Engineer: The target is cytidine deaminase from the Terrabacteria group, possibly just one domain of it: MILSSEKHEFLIQAAKVAAESAYAPYSNYFVGAAILTESGEIFTGCNIENRVLGGSICAERTAIVKAVSEGHRKFQAIAVHCKNNEGWPCGVCRQFIAEFGLETQIIVESDNKKLVVKKISELLPEKPVGVTT

The starting binder is a nanobody, with residues numbered sequentially along each chain: EVQLVESGGGLVQAGESLRLSCAASGSISSIQIAGWYRQPPGKQREGVAAILRNGRTGYAESVKGRFAISKANAKNTVYLQMNSLRPEDTAVYYCKVLDKNDLYWGQGTQVTVSS

Analyst: Every structure and change in binding here is a computational prediction, not an observation.

Engineer: Does K100R make the binder hold the target more tightly or more loosely?

Analyst: Neither; it is predicted to bind about as well. K100, in the binder's CDR3, rests against E41 on a target strand. Arginine forms a salt bridge with E41 and also reaches G40. The charges suit each other, but an exposed ion pair may gain little over contact with water. The starting sequence remains the best design so far.

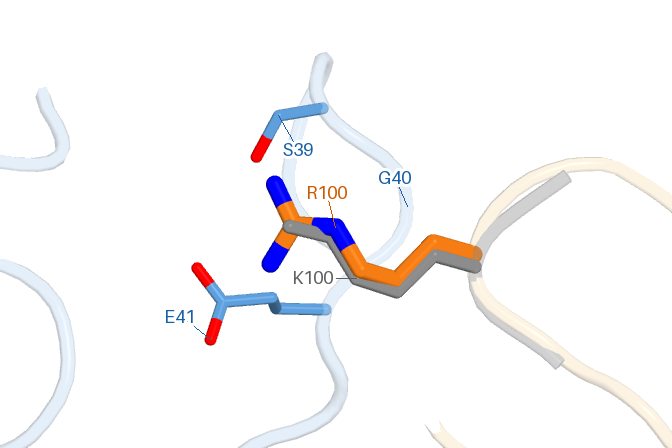
K100R near target S39, G40 and E41, with the old side chain in gray, the new one in orange and target residues in blue. The close-ups each come from a single predicted structure, whose polar contacts are dashed; only those that persist from model to model count as bonds in the text.

Engineer: Evaluate L98I: better binder, worse binder, or equivalent?

Analyst: A far worse binder, by prediction. L98 in CDR3 lies against K7 and F10 on a target helix. With isoleucine, no reliable bound structure emerges, so there are no new contacts to compare. Isoleucine is just as hydrophobic but branches closer to the backbone, which suggests that shape matters here. Leucine stays.

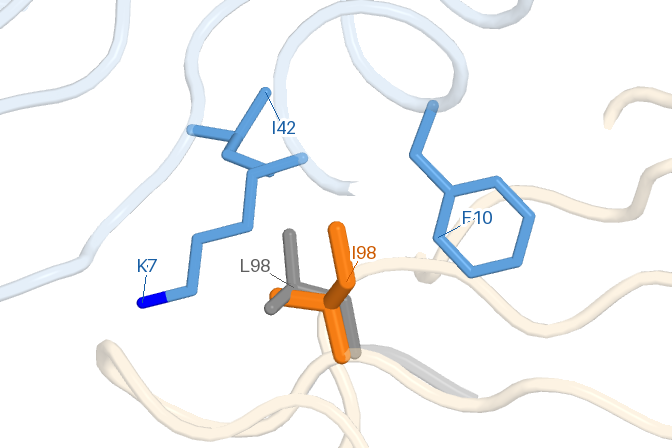
L98I with target K7, F10 and I42.

Engineer: Should L52D/R53N be avoided?

Analyst: Yes, predicted binding drops sharply, and the complex cannot be placed with confidence. In the binder's CDR2, L52 covers the target's helical A14 and V17, while R53 forms a salt bridge with E41 and a hydrogen bond to the I42 backbone. Aspartate would bring charge to a nonpolar patch, and asparagine cannot keep the salt bridge. Either could be costly, and neither is kept.

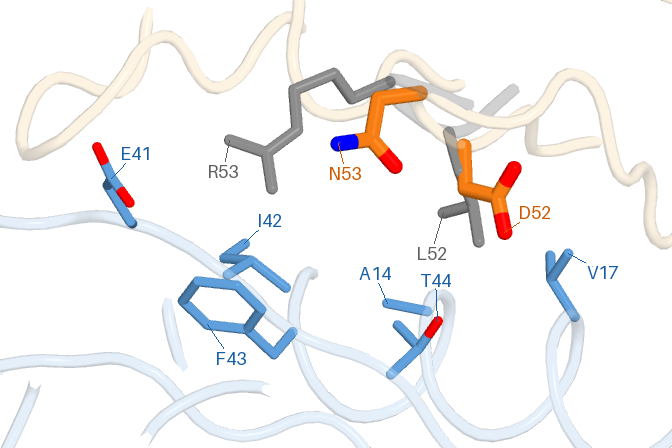
L52D/R53N with target A14, V17 and the stretch from E41 to T44.

Engineer: With L98Y, is binding tighter or looser than in the best design so far?

Analyst: It is expected to be about the same. Tyrosine keeps the contacts with target K7 and F10, extends to L36, G40 and I42 on the strands, and hydrogen-bonds to the G40 backbone. Binder K100 also picks up G40. There is evidently room for a ring in the model, though the added contacts do not explain the lack of gain. The edit is not carried forward.

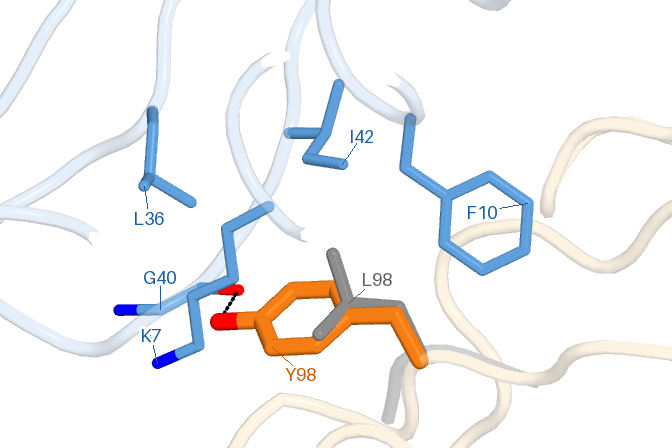
L98Y with target K7, F10, L36, G40 and I42.

Engineer: How does Q32E/G35N rate: better, worse, or equivalent?

Analyst: Worse in the prediction, so both CDR1 edits are dropped. Binder Q32 sits against target E41 and I42 and hydrogen-bonds to the I42 backbone. Glutamate preserves all that but places a negative charge close to E41. Binder position 35 goes from grazing target F10 to pressing against it, while the framework residue Y37 loses F10. Repulsion or crowding could account for the decline.

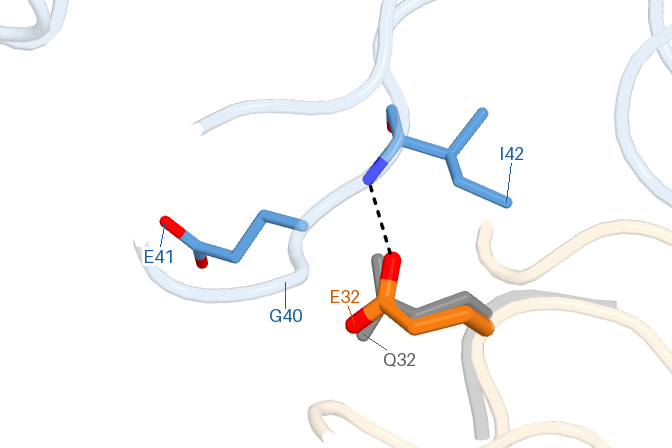
Q32E with target G40, E41 and I42.

Engineer: Is Q32M/D99E a pair to avoid?

Analyst: Yes, modelled binding falls. Methionine still lies against target E41 and I42, but the hydrogen bond to the I42 backbone is gone. In CDR3, D99 only brushes G40, and E99 has no lasting contact. Binder R53 also loses its bond to I42, and K100 leaves E41, although N101 gains hydrogen bonds to target K7 and Q76. A looser hold on the strand is a plausible cause, and the starting sequence stands.

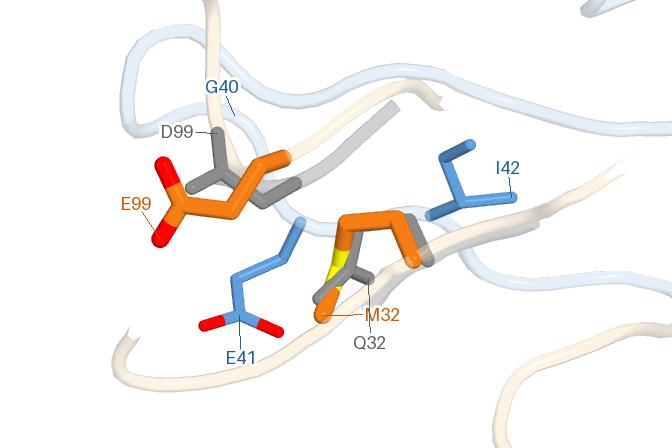
Q32M/D99E with target G40, E41 and I42.

Engineer: Does A34T/N101F tighten or loosen binding?

Analyst: It is predicted to loosen it. Position 34 in CDR1 hardly meets target F10 with either side chain. N101 in CDR3 has no stable contact, and phenylalanine only skims K7, so the ring may be left largely exposed. Elsewhere, binder K100 gains G40, R53 loses its bond to the I42 backbone, and binder K64 comes near the like-charged target K83. These shifts point to no single cause. Neither edit is retained.

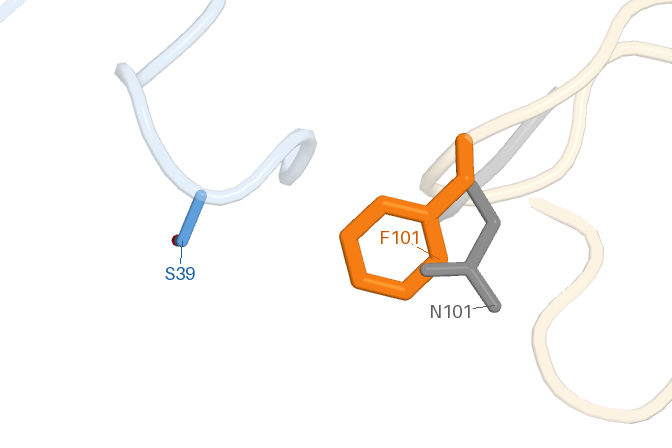
N101F with target S39.

Engineer: Evaluate Q32E/I33L against the best design so far.

Analyst: Equivalent, as computed. Binder I33 in CDR1 touches target F10 and A14, and leucine adds I42, spanning helix and strand. E32 keeps the backbone hydrogen bond, this time without the close charge pairing with E41, so glutamate can be tolerated here. The surrounding changes match those with Q32M/D99E: R53 loses its I42 bond, K100 leaves E41, and N101 bonds to K7 and Q76. Those changes alone therefore need not mean a decline. The design is not adopted.

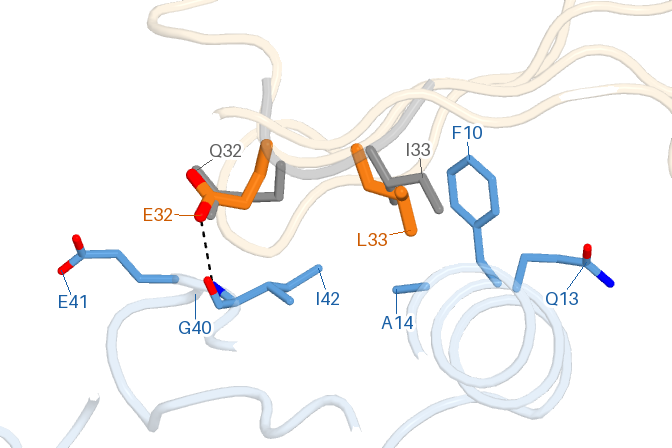
Q32E/I33L with target F10, Q13, A14, G40, E41 and I42.

Engineer: Should R53G/L98K be avoided?

Analyst: Yes, binding is expected to weaken. Glycine gives up both of R53's links, to target E41 and the I42 backbone. K98 keeps F10, trades K7 for I42 and hydrogen-bonds to the G40 backbone, but brings charge into fairly nonpolar surroundings. Binder Q32 loses I42 altogether, Y37 gains Q13, and K64 again approaches target K83. The strand seems less well anchored, though the edits' effects cannot be separated. Both are discarded.

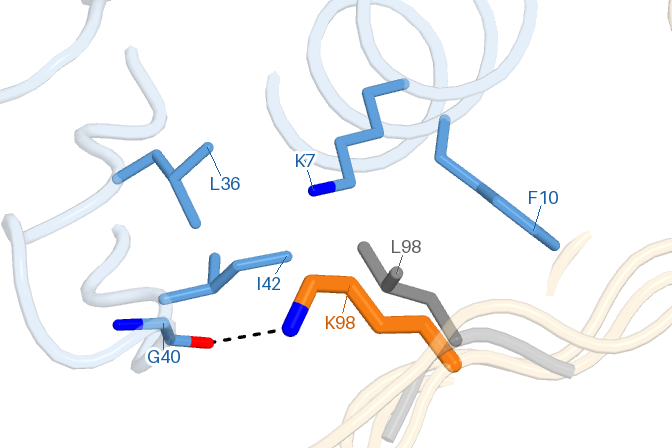
L98K with target K7, F10, L36, G40 and I42.

Engineer: Does G58V/K96S bind more tightly or more loosely?

Analyst: Much more loosely, the model says, with no dependable arrangement of the complex. Binder G58 in CDR2 lies just within reach of target V17, and K96 in CDR3 leans on F10. Serine is probably too short to replace lysine's hydrocarbon stem against that ring, while valine may restrict a backbone that glycine leaves flexible. The starting sequence is still the best design so far.

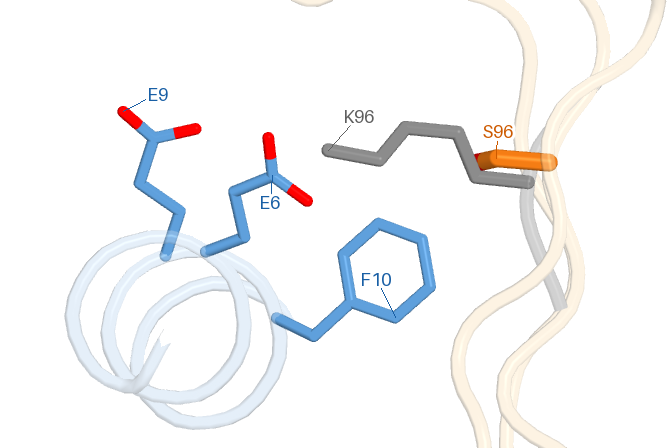
K96S with target E6, E9 and F10.

Engineer: Is Q32Y/V97D better, worse, or equivalent?

Analyst: Far worse by prediction, and no convincing binding mode appears. Tyrosine replaces the glutamine that bonds to the target's I42 backbone with a bulky ring. Binder V97 in CDR3 scarcely contacts F10 and may mainly support the nanobody's own structure, where aspartate could be disruptive. Both explanations are inferences, and neither edit is kept.

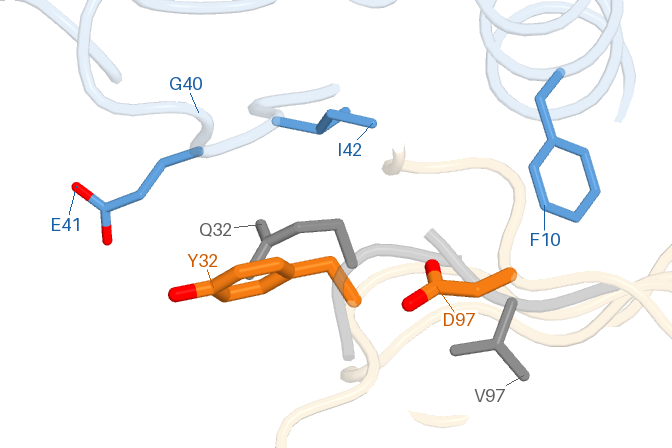
Q32Y/V97D laid onto the earlier design's pose, with target F10, G40, E41 and I42.

Engineer: Should a designer steer clear of A34V/K96I?

Analyst: Yes, computed binding drops steeply, and the binder's placement is uncertain. Binder A34 is only at the fringe of target F10, so valine may crowd its own neighbors. Isoleucine at 96 offers a nonpolar surface for F10 but lacks lysine's reach and its positive charge near acidic E6 and E9. Both designs replacing K96 fare badly, though each carries another edit. A34 and K96 stay.

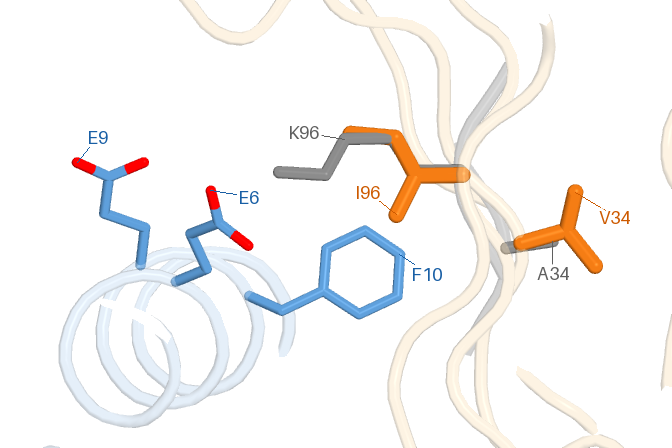
A34V/K96I with target E6, E9 and F10.

Engineer: Does R56Q/K100P bind more tightly or more loosely than the best design so far?

Analyst: More tightly, according to the prediction. R56 in CDR2 hydrogen-bonds to S21 on the target helix. Glutamine keeps that bond, settles against V17 and bonds to its backbone. P100 contacts G40 where lysine contacted E41. Binder A50 also gains Q13, and L52 gains T44. The shorter amide may sit closer to the helix, and proline may stiffen CDR3, but neither can be credited alone. Both are carried forward in the new best design so far.

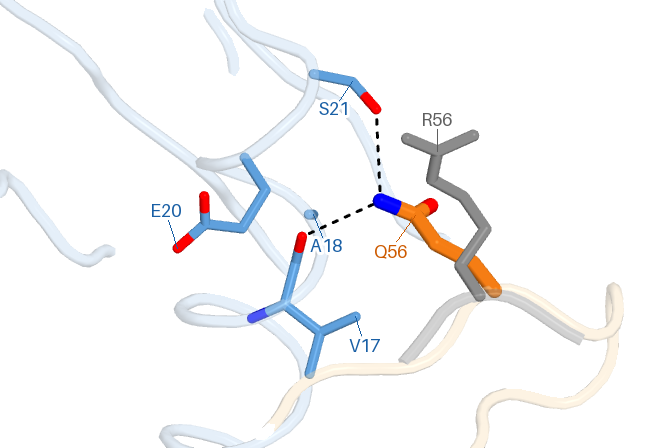
R56Q with target V17, A18, E20 and S21.

Engineer: Evaluate A50W on that background.

Analyst: A better binder in the model. Binder A50 in CDR2 touches only target Q13. Tryptophan keeps Q13 and extends to F10, probably covering helix surface that alanine's methyl group leaves open. This edit comes alone, so the gain belongs to it. W50 joins Q56 and P100 in the best design so far.

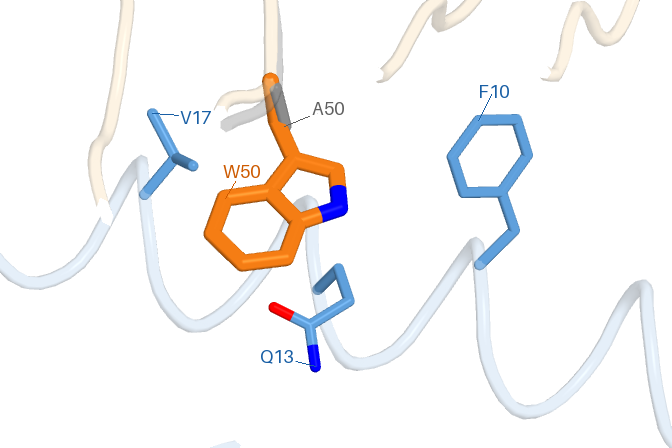
A50W with target F10, Q13 and V17.

Engineer: Should G58L/L103N be avoided?

Analyst: Yes, predicted binding falls a long way. L58 gains contacts with target K16, V17 and E20. But binder L103 in CDR3, which lies across E6, K7 and F10, becomes an asparagine that only brushes E6 and K7. Binder Y37 loses F10 too, R53 loses a contact with F43, and Q56 loses its bond to the V17 backbone. Uncovering F10 may be the cost, or L58 may nudge the binder out of place. Neither edit is retained.

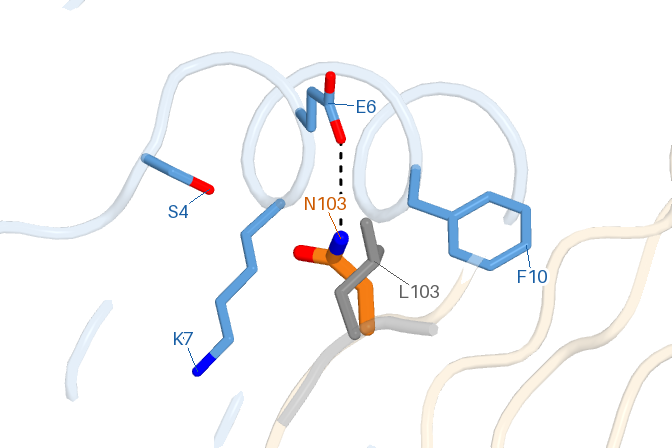
L103N with target S4, E6, K7 and F10.

Engineer: Is binding tighter or looser with I33L/L98W?

Analyst: Tighter, as modelled. Binder L33 touches the same target residues that isoleucine now does: F10, A14 and I42. W98 keeps K7 and F10 and reaches L11, L36 and I42, in the hydrophobic groove between helix and strands. Binder L52 gains A18 and D102 forms a salt bridge with K7, while W50 loses F10. Tyrosine at 98 brought no gain, so any benefit may depend on tryptophan's broader, less polar ring, on L33 or on the intervening edits. The pair enters the best design so far.

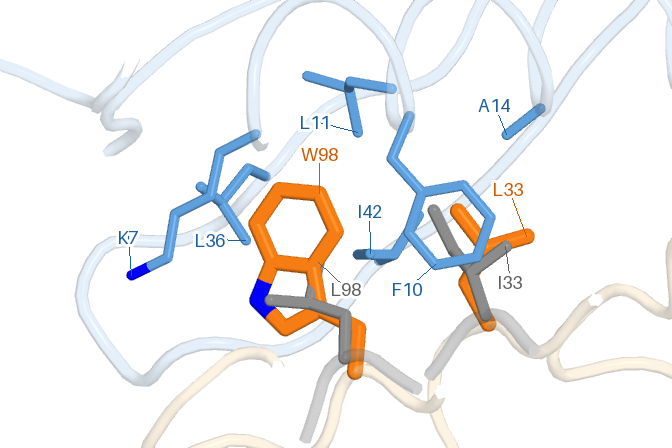
I33L/L98W with target K7, F10, L11, A14, L36 and I42.

Engineer: Evaluate G35K/W98G: better, worse, or equivalent?

Analyst: Predicted to be far worse, with no trustworthy structure for the complex. Glycine at binder position 98 removes the ring that spans target K7, F10, L11, L36 and I42. At 35, a long charged side chain replaces a glycine right beside F10. An emptied groove or a clash could each explain the result, and both edits are dropped.

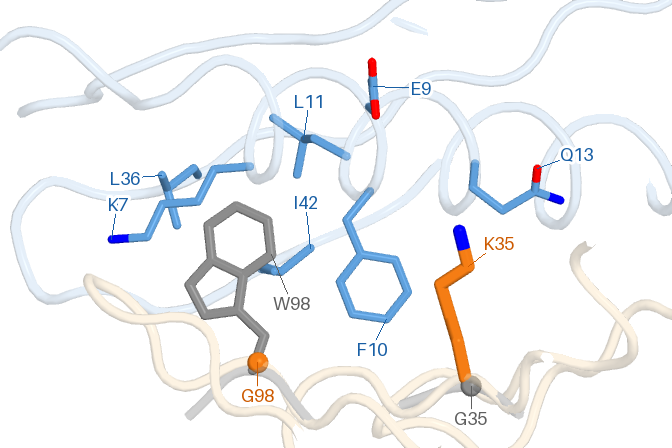
G35K/W98G laid onto the earlier design's pose, with target K7, E9, F10, L11, Q13, L36 and I42.

Engineer: Which design comes out best overall?

Analyst: The one carrying I33L/A50W/R56Q/L98W/K100P, which has a confidently modelled interface and is predicted to bind far better than the start: EVQLVESGGGLVQAGESLRLSCAASGSISSIQLAGWYRQPPGKQREGVAWILRNGQTGYAESVKGRFAISKANAKNTVYLQMNSLRPEDTAVYYCKVWDPNDLYWGQGTQVTVSS

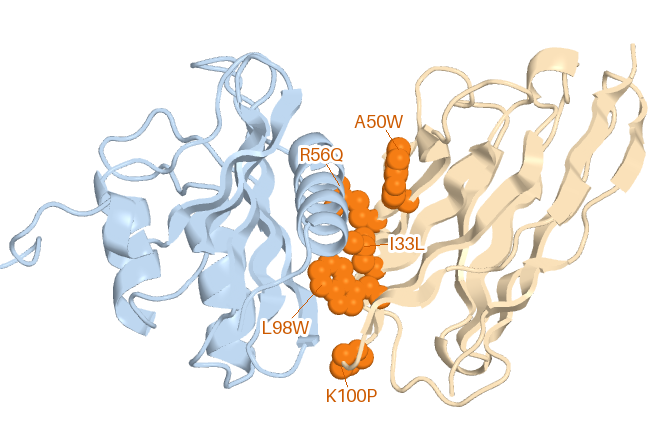
The whole final complex, with the target in pale blue, the binder in pale orange and side chains that differ from the start as orange spheres.

Engineer: What does this target want from a binder?

Analyst: The predictions favor broad nonpolar coverage of the helix around target F10 and the groove beside it. Binder L33, Y37, K96, W98 and L103 surround F10, with W98 reaching toward L11, L36 and I42. Farther along the helix, they favor a large ring at 50 against Q13 and leucine at 52 over A14, V17 and A18.

Around that core, the preferred design has well-placed polar groups. Binder Q32 bonds to the target's I42 backbone, and Q56 to S21 and the V17 backbone. R53 pairs with E41 and E70, K96 with E6, and D102 with K7, while framework W105 hydrogen-bonds to E6. Position 100 can do without a positive charge, with proline resting on G40.

The predictions argue against isoleucine at 98. With less certainty, since these edits come in pairs, they also disfavor glycine or lysine at 98, short polar residues at 52 or 103, replacing R53 or K96, and enlarging 34, 35 or 58. Extra contacts alone are no guarantee of better predicted binding, as K100R and L98Y show.